# Shaping a minibinder against FAM136A

The binder covered a largely helical face of FAM136A from Peronosporaceae, where hydrophobic side chains lay among polar and charged ones. The binder itself was a 77-residue miniprotein.

Target sequence: MVDRLDRNILRNMQRDGYLCAAKVFENKSWSSDQLAAAVERCQMPTQQINQFMQQEMQNFQNRIQRGVQDCQDRAQDSLPANGSPSETQIARAQKDMESCVGRCVDQHISLLPNINSRIEQAVTQVKQQQQQ

Starting binder: MDEEFKELLEFIREQFNLSDEEMKEFEEEIRETYELAEEDDDPFTRFIYLMFLAFALLVKILAKNRARDFRFRRRFR

Computed backbone of the complex, before any changes:
Amino acid sequence: MVDRLDRNILRNMQRDGYLCAAKVFENKSWSSDQLAAAVERCQMPTQQINQFMQQEMQNFQNRIQRGVQDCQDRAQDSLPANGSPSETQIARAQKDMESCVGRCVDQHISLLPNINSRIEQAVTQVKQQQQQ
Amino acid sequence: MDEEFKELLEFIREQFNLSDEEMKEFEEEIRETYELAEEDDDPFTRFIYLMFLAFALLVKILAKNRARDFRFRRRFR
């Protein structure tokens, strides 16, 4: 898999983790448990960033899904409670739901710069901690 | 077109079983936004932005084209 543009940062973090692990294995006085624990610490910065990114994506998806559910509930509430909405009423409710979802999605797209800023800050913090 | 962008498009088409028309709409909207995102100064930031954007636009397109399925499947009388 060739992945030159957007994974150079992650690839550099992965490379640093492997270089760290290689140095750990130079220590021949450690037990297998000590070596495994030290290698895991070498890879922790990459794992932390991956976990943070997955959590941000899940939060984003959950917020949009809740917004979509709210739009569906509002569309349902616009229909008569007693029995038989007309085809015209159903079509209007469906169109209103589509418009509502569109606004919800556009609002969340406008938040993406903030989400990117949080991810960049997390990468910076993890790199600073590793330098110590 | 960037190879990572092509891989994303293929993944979306397969995972969500998009029709040719739905895929065309998705590609047009995300391409316009992706070209604006090329002004970002960090390839890592651009890739993350594209992933989040693709999900959001997919929701918008599915709501537009499949609203009847949402209504019939999820509502009670």

The binder's third helix ran along this face. Its F44, F52 and F55 lay against target residues including I9, M57, F60, I64 and L112, while its T45 hydrogen-bonded to target E120 and its K60 formed a salt bridge with target D106.

All structures were computed, and every verdict came from predicted interface quality rather than measured affinity. Each round made substitutions in the incumbent, the best design up to that point.

## 1. Positions 64 and 74

The binder changed from K to H at position 64 and from R to H at position 74. K64 had grazed target E98, and R74 target Q72.

The variant was predicted to engage the target far less tightly than the starting design, which stayed the incumbent. No reliable binding arrangement emerged. Losing positive charge near target E98 may have mattered, but such light contacts hardly explained so large a drop.

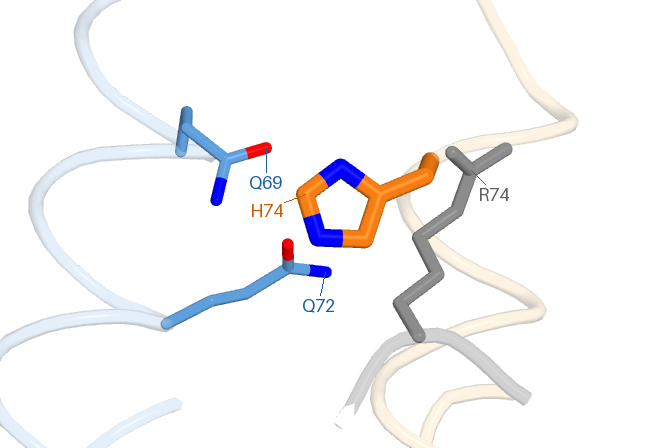
R to H at position 74 near target Q69 and Q72, overlaid on the earlier pose, with the old side chain gray, the new one orange and target residues blue. The close-ups each come from a single predicted structure, whose polar contacts are dashed; the text counts only contacts that most of the models share.

## 2. Positions 11 and 67

The substitutions were F to E at position 11 and A to P at position 67. F11, in the first helix, had no lasting target contact; A67, in a loop, brushed target Q94 and M97.

This variant was predicted to bind more strongly and became the incumbent. E11 formed a salt bridge with target R4, and P67 settled against target Q94. The binder shifted, bringing its E7 to target R4, its E4 to target N8 and its I12 to target M1. Charge pairing or a loop stiffened by proline could have helped; the round did not separate them.

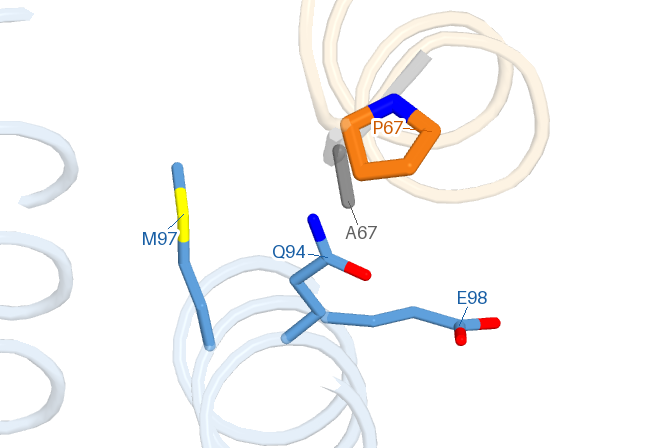
A to P at position 67, with target Q94, M97 and E98.

## 3. Positions 7 and 76

Next came E to W at position 7 and F to D at position 76. E7 had paired with target R4, and F76 had skimmed target Q65.

The modelled interaction kept roughly the incumbent's strength, and the incumbent stayed. W7 lay against target R4, while D76 found no regular partner. The salt bridge from position 7 seemed dispensable, at least with tryptophan covering the arginine instead.

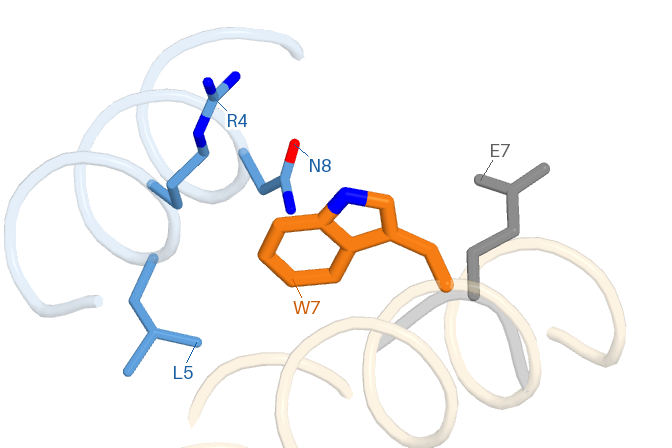
E to W at position 7, with target R4, L5 and N8.

## 4. Positions 52 and 73

This round combined F to V at position 52 with R to S at position 73. F52, in the third helix, had nestled among target E56, M57, F60, L112, I115 and I119. R73 had no stable partner.

For predicted binding, the pair was very harmful and was discarded. V52 reached only target M57, F60 and L112, the binder shifted, and S73 stayed unengaged. Valine was probably too small for the hydrophobic space the ring had filled.

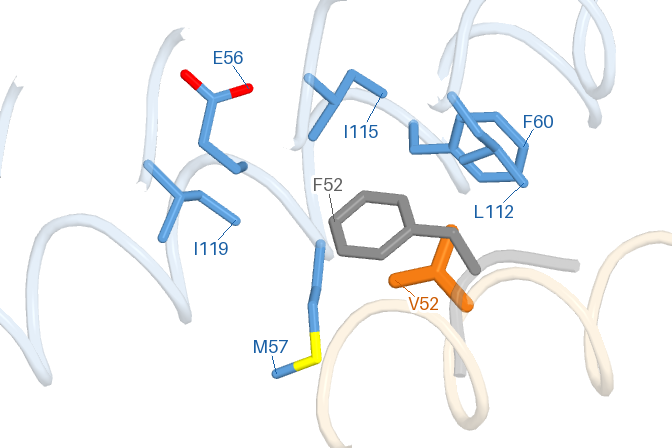
F to V at position 52, with target E56, M57, F60, L112, I115 and I119.

## 5. Positions 51 and 52

M to L at position 51 accompanied F to V at position 52. M51 had touched target M1 and L5, and F52 had occupied the site around target F60 and L112.

The variant was expected to engage the target far less tightly than the incumbent and was dropped. The model could not place it with confidence. Two large losses sharing V52 pointed toward that substitution, although it was never tested alone.

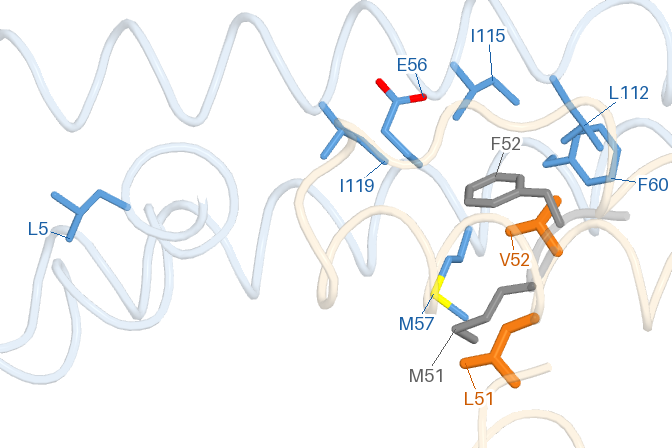
F to V at position 52 and M to L at position 51, with target residues including L5, M57, F60 and L112.

## 6. Positions 44 and 75

The binder took F to V at position 44 and R to S at position 75. F44 had rested on target I9, I119 and V123; R75 had only grazed target Q65.

Computed binding was about as strong as the incumbent's, so nothing was carried forward. V44 retained only target I9, and S75 had no lasting contact. Sitting at the start of the third helix, this ring was apparently less important than its hydrophobic contacts suggested.

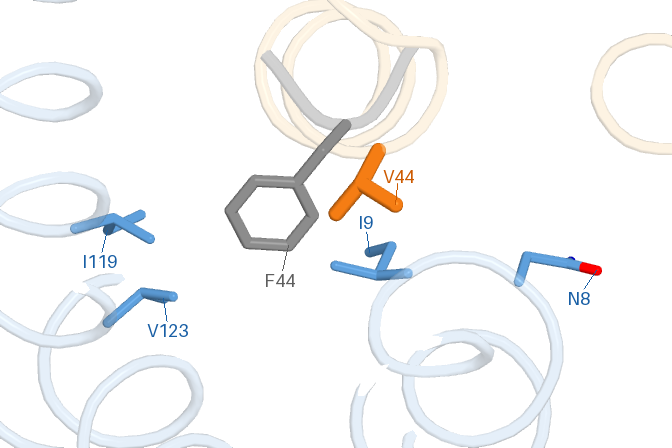
F to V at position 44, with target N8, I9, I119 and V123.

## 7. Positions 47 and 52

The substitutions were F to L at position 47 and F to Q at position 52. F47 had contacted target R4, L5, N8 and I9, and F52 the patch around target F60.

The predicted interaction lost strength against the incumbent, which remained. The binder docked differently: L47 met target I9 and I49, while Q52 lay by target I119 and hydrogen-bonded to target E120 and the backbone of target N116. These polar bonds seemingly did not make up for leaving the hydrophobic patch, though L47 may have shared responsibility.

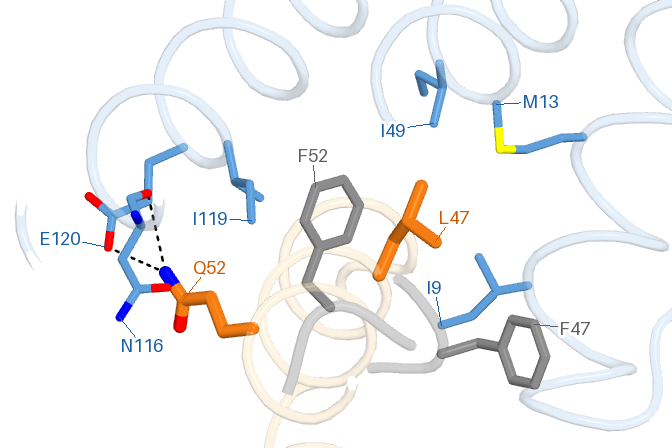
F to Q at position 52 and F to L at position 47, with the old binder overlaid on the new pose near target I9, I49, N116, I119 and E120.

## 8. Positions 4 and 76

E to H at position 4 was paired with F to Y at position 76. E4 had leaned on target N8, and F76 had brushed target Q65.

For modelled binding, the pair was essentially inconsequential and was not kept. H4 hydrogen-bonded to target N8, Y76 met target N82, and binder F72 and R73 reached target Q76. Extra contacts on these polar margins appeared to add little.

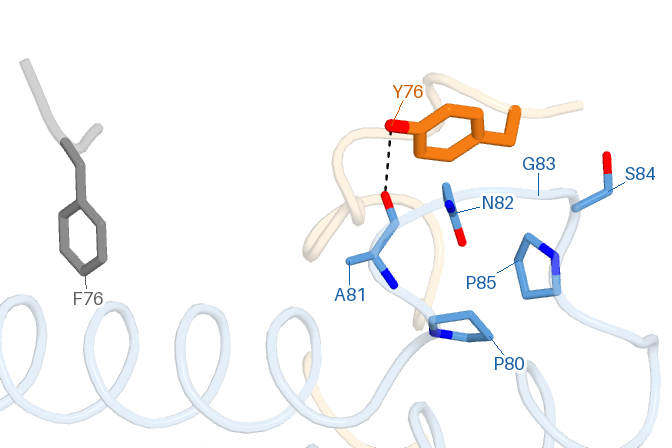
F to Y at position 76, with the old binder overlaid on the new pose near target P80 through P85.

## 9. Positions 44 and 47

This variant carried F to I at position 44 and F to K at position 47. F44 had covered target I9, I119 and V123, and F47 target R4, L5, N8 and I9.

It was predicted to engage the target less tightly than the incumbent and was set aside. Neither new residue held a consistent contact. Since valine had been tolerated at position 44, suspicion fell on placing a charged lysine by a partly hydrophobic site, or on losing both rings together.

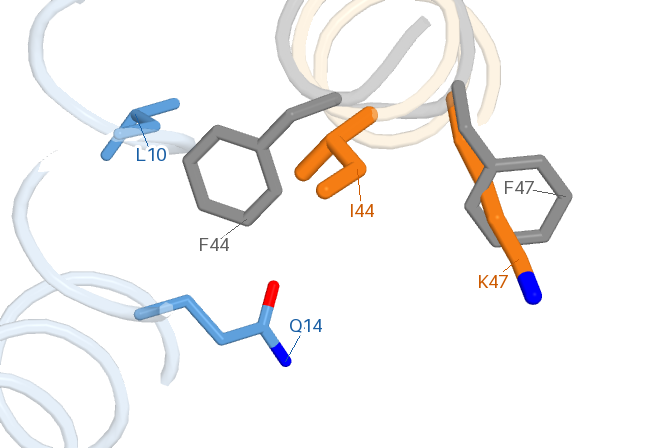
F to I at position 44 and F to K at position 47, with the old binder overlaid on the new pose near target L10 and Q14.

## 10. Positions 55 and 64

The changes were F to I at position 55 and K to A at position 64. F55 had lain against target M1, F60, Q61 and I64, and K64 against target E98.

The variant was computed to bind less strongly, leaving the incumbent in place. I55 touched only target M57, while A64 still met target E98. The missing ring contacts were a plausible cause, but the lost lysine charge could also have contributed.

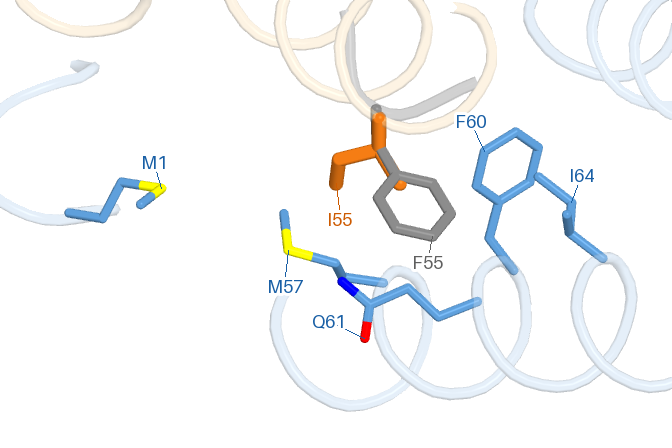
F to I at position 55, with target M1, M57, F60, Q61 and I64.

## 11. Positions 49 and 55

The binder received Y to I at position 49 and F to L at position 55. Y49 had rested on target L112, and F55 on target M1, F60, Q61 and I64.

The modelled interaction lost strength against the incumbent, and the variant was dropped. Binder I49 only skimmed target L112, and L55 reached just target M57. Both replacements were hydrophobic, which suggested that size and shape also mattered at one or both positions.

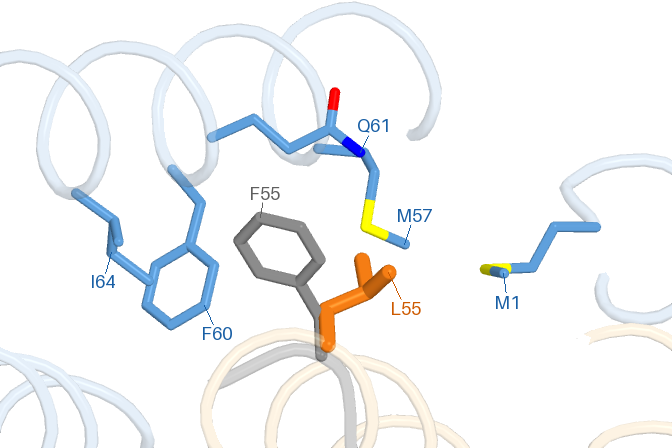
F to L at position 55, with target M1, M57, F60, Q61 and I64.

## 12. Positions 8 and 73

L to V at position 8 came with R to I at position 73. L8 had touched target R4; R73, in the fourth helix, had no regular partner.

For predicted binding, the pair was beneficial, and this variant became the incumbent. V8 made no lasting contact, but I73 lay against target Q65 and hydrogen-bonded to it through its own backbone. Binder D42 also no longer sat near the like-charged target E120. A better-anchored binder tail was a plausible explanation, though neither substitution was isolated.

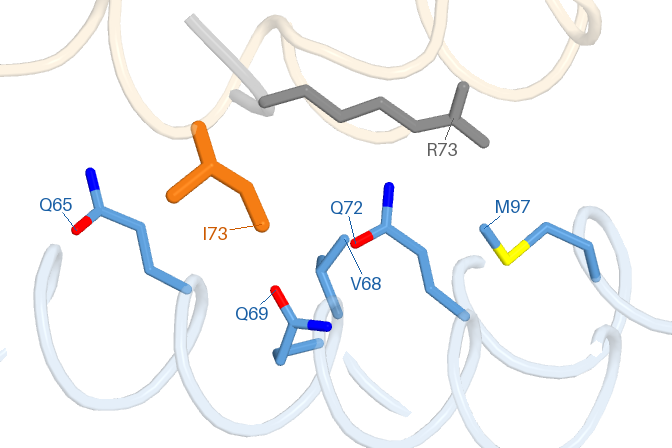
R to I at position 73, with target Q65, V68, Q69, Q72 and M97.

## 13. Positions 3 and 12

The substitutions were E to R at position 3 and I to L at position 12. Neither old residue consistently touched the target in the incumbent.

The variant was predicted to engage the target about as tightly as the incumbent, which stayed. Both new side chains also remained unengaged, probably explaining why even a charge reversal mattered little.

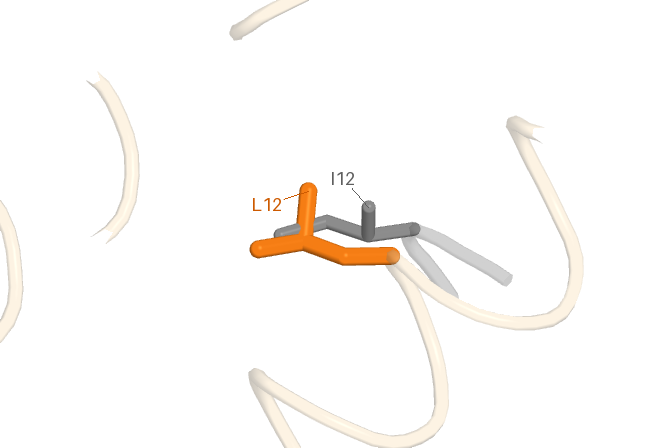
I to L at position 12, with no target residue near enough to be drawn.

## 14. Positions 3 and 55

E to R at position 3 was joined by F to N at position 55. E3 had no target partner, whereas F55 had contacted target F60, Q61 and I64.

The variant was expected to bind less strongly than the incumbent and was discarded. R3 stayed free, while N55 touched target M57 and hydrogen-bonded to target Q61. The binder shifted, and its T45 lost the hydrogen bond to target E120. With R3 tolerated in the previous round, asparagine was the likely cause.

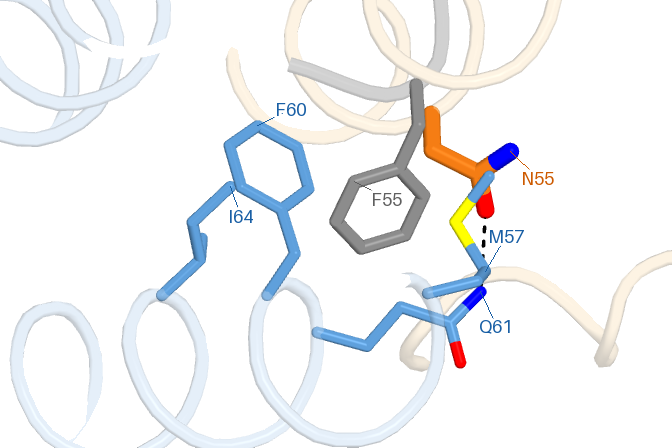
F to N at position 55, with target M57, F60, Q61 and I64.

## 15. Positions 2 and 55

Here D to E at position 2 accompanied F to N at position 55. D2 had no stable contact, and F55 had covered target F60, Q61 and I64.

The computed interaction lost strength, so the incumbent stood. E2 found no partner, N55 again met target M57 and hydrogen-bonded to target Q61, and binder L53 lost target L112. A hydrogen bond seemed a poor exchange for a ring against hydrophobic surface.

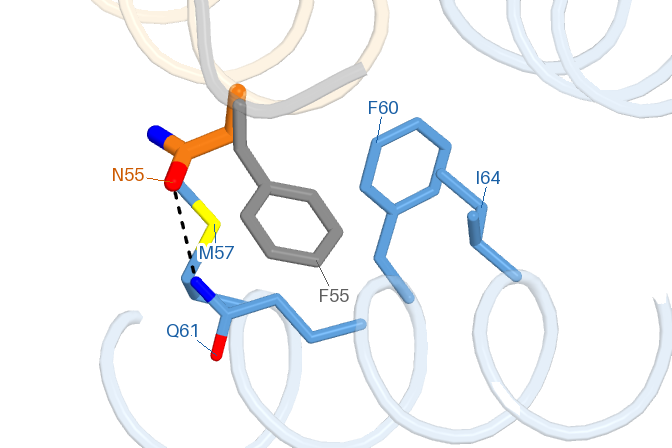
F to N at position 55, beside target M57, F60, Q61 and I64.

## 16. Positions 41 and 68

Two loop residues changed: D to S at position 41 and R to V at position 68. D41 had no lasting contact, and R68 had grazed target Q94.

For predicted binding, the pair was harmful and was not retained. S41 stayed unengaged, while binder V68 lay against target Q72 and hydrogen-bonded to it through its own backbone. These contacts did not explain the decline.

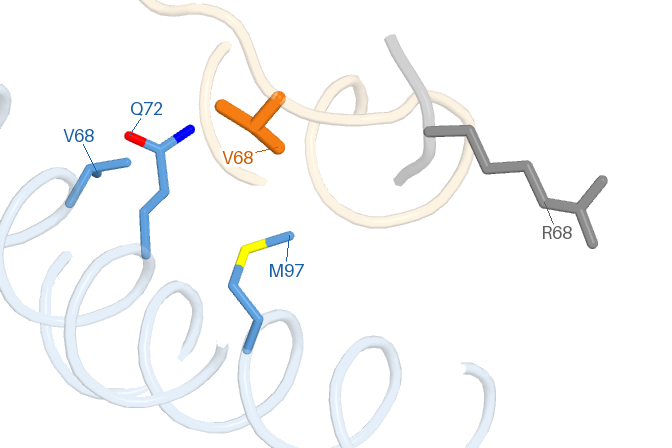
R to V at position 68, with the old binder overlaid on the new pose near target V68, Q72 and M97.

## 17. Positions 3 and 48

E to R at position 3 was combined with I to V at position 48. E3 had no regular partner; I48 had touched target M53 and I119.

The variant was modelled as engaging the target about as tightly as the incumbent, which remained. R3 stayed free, and V48 kept target M53 but lost target I119. This site apparently tolerated a slightly smaller hydrophobic residue.

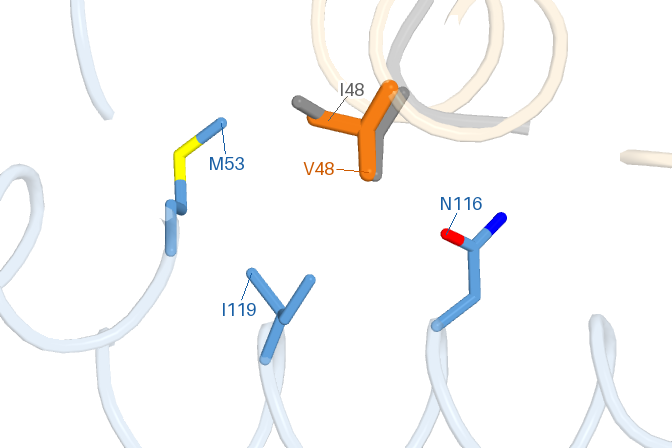
I to V at position 48, with target M53, N116 and I119.

## What the predictions favored

The best design came from round 12 and carried L to V at position 8, F to E at position 11, A to P at position 67 and R to I at position 73. Its predicted binding was far better than the starting design's, and its interface was modelled with confidence.

Final binder: MDEEFKEVLEEIREQFNLSDEEMKEFEEEIRETYELAEEDDDPFTRFIYLMFLAFALLVKILAKNRPRDFRFIRRFR

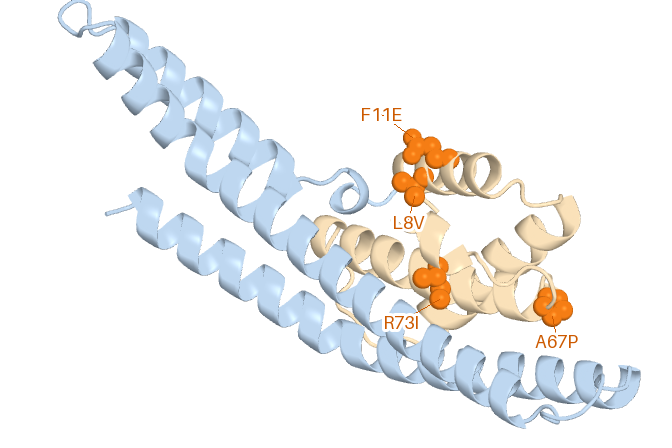
The whole final complex, with the target pale blue, the binder pale orange and side chains that differ from the start as orange spheres.

The predictions favored a hydrophobic third helix with phenylalanine at binder positions 52 and 55. F52 sat among target M57, F60, L112 and I115, and F55 covered target F60, Q61 and I64. Every variant replacing either ring fared worse, although each carried a second substitution. Binder positions 44 and 48 accepted valine, while the case for keeping F47, Y49 and K64 was less certain.

Binder L53, A56, L57, V59 and A63 extended the hydrophobic strip over target I109, V105 and V101, flanked by the bonds from binder T45 to target E120 and from binder K60 to target D106; none of these was varied. Farther along, the favored design placed P67 against target Q94 and I73 against target Q65. The first helix's contacts with target R4 did not persist in the final interface.

Above all, the predictions favored keeping the two central rings, and avoiding smaller aliphatic or polar side chains in their place, even ones that offered new hydrogen bonds.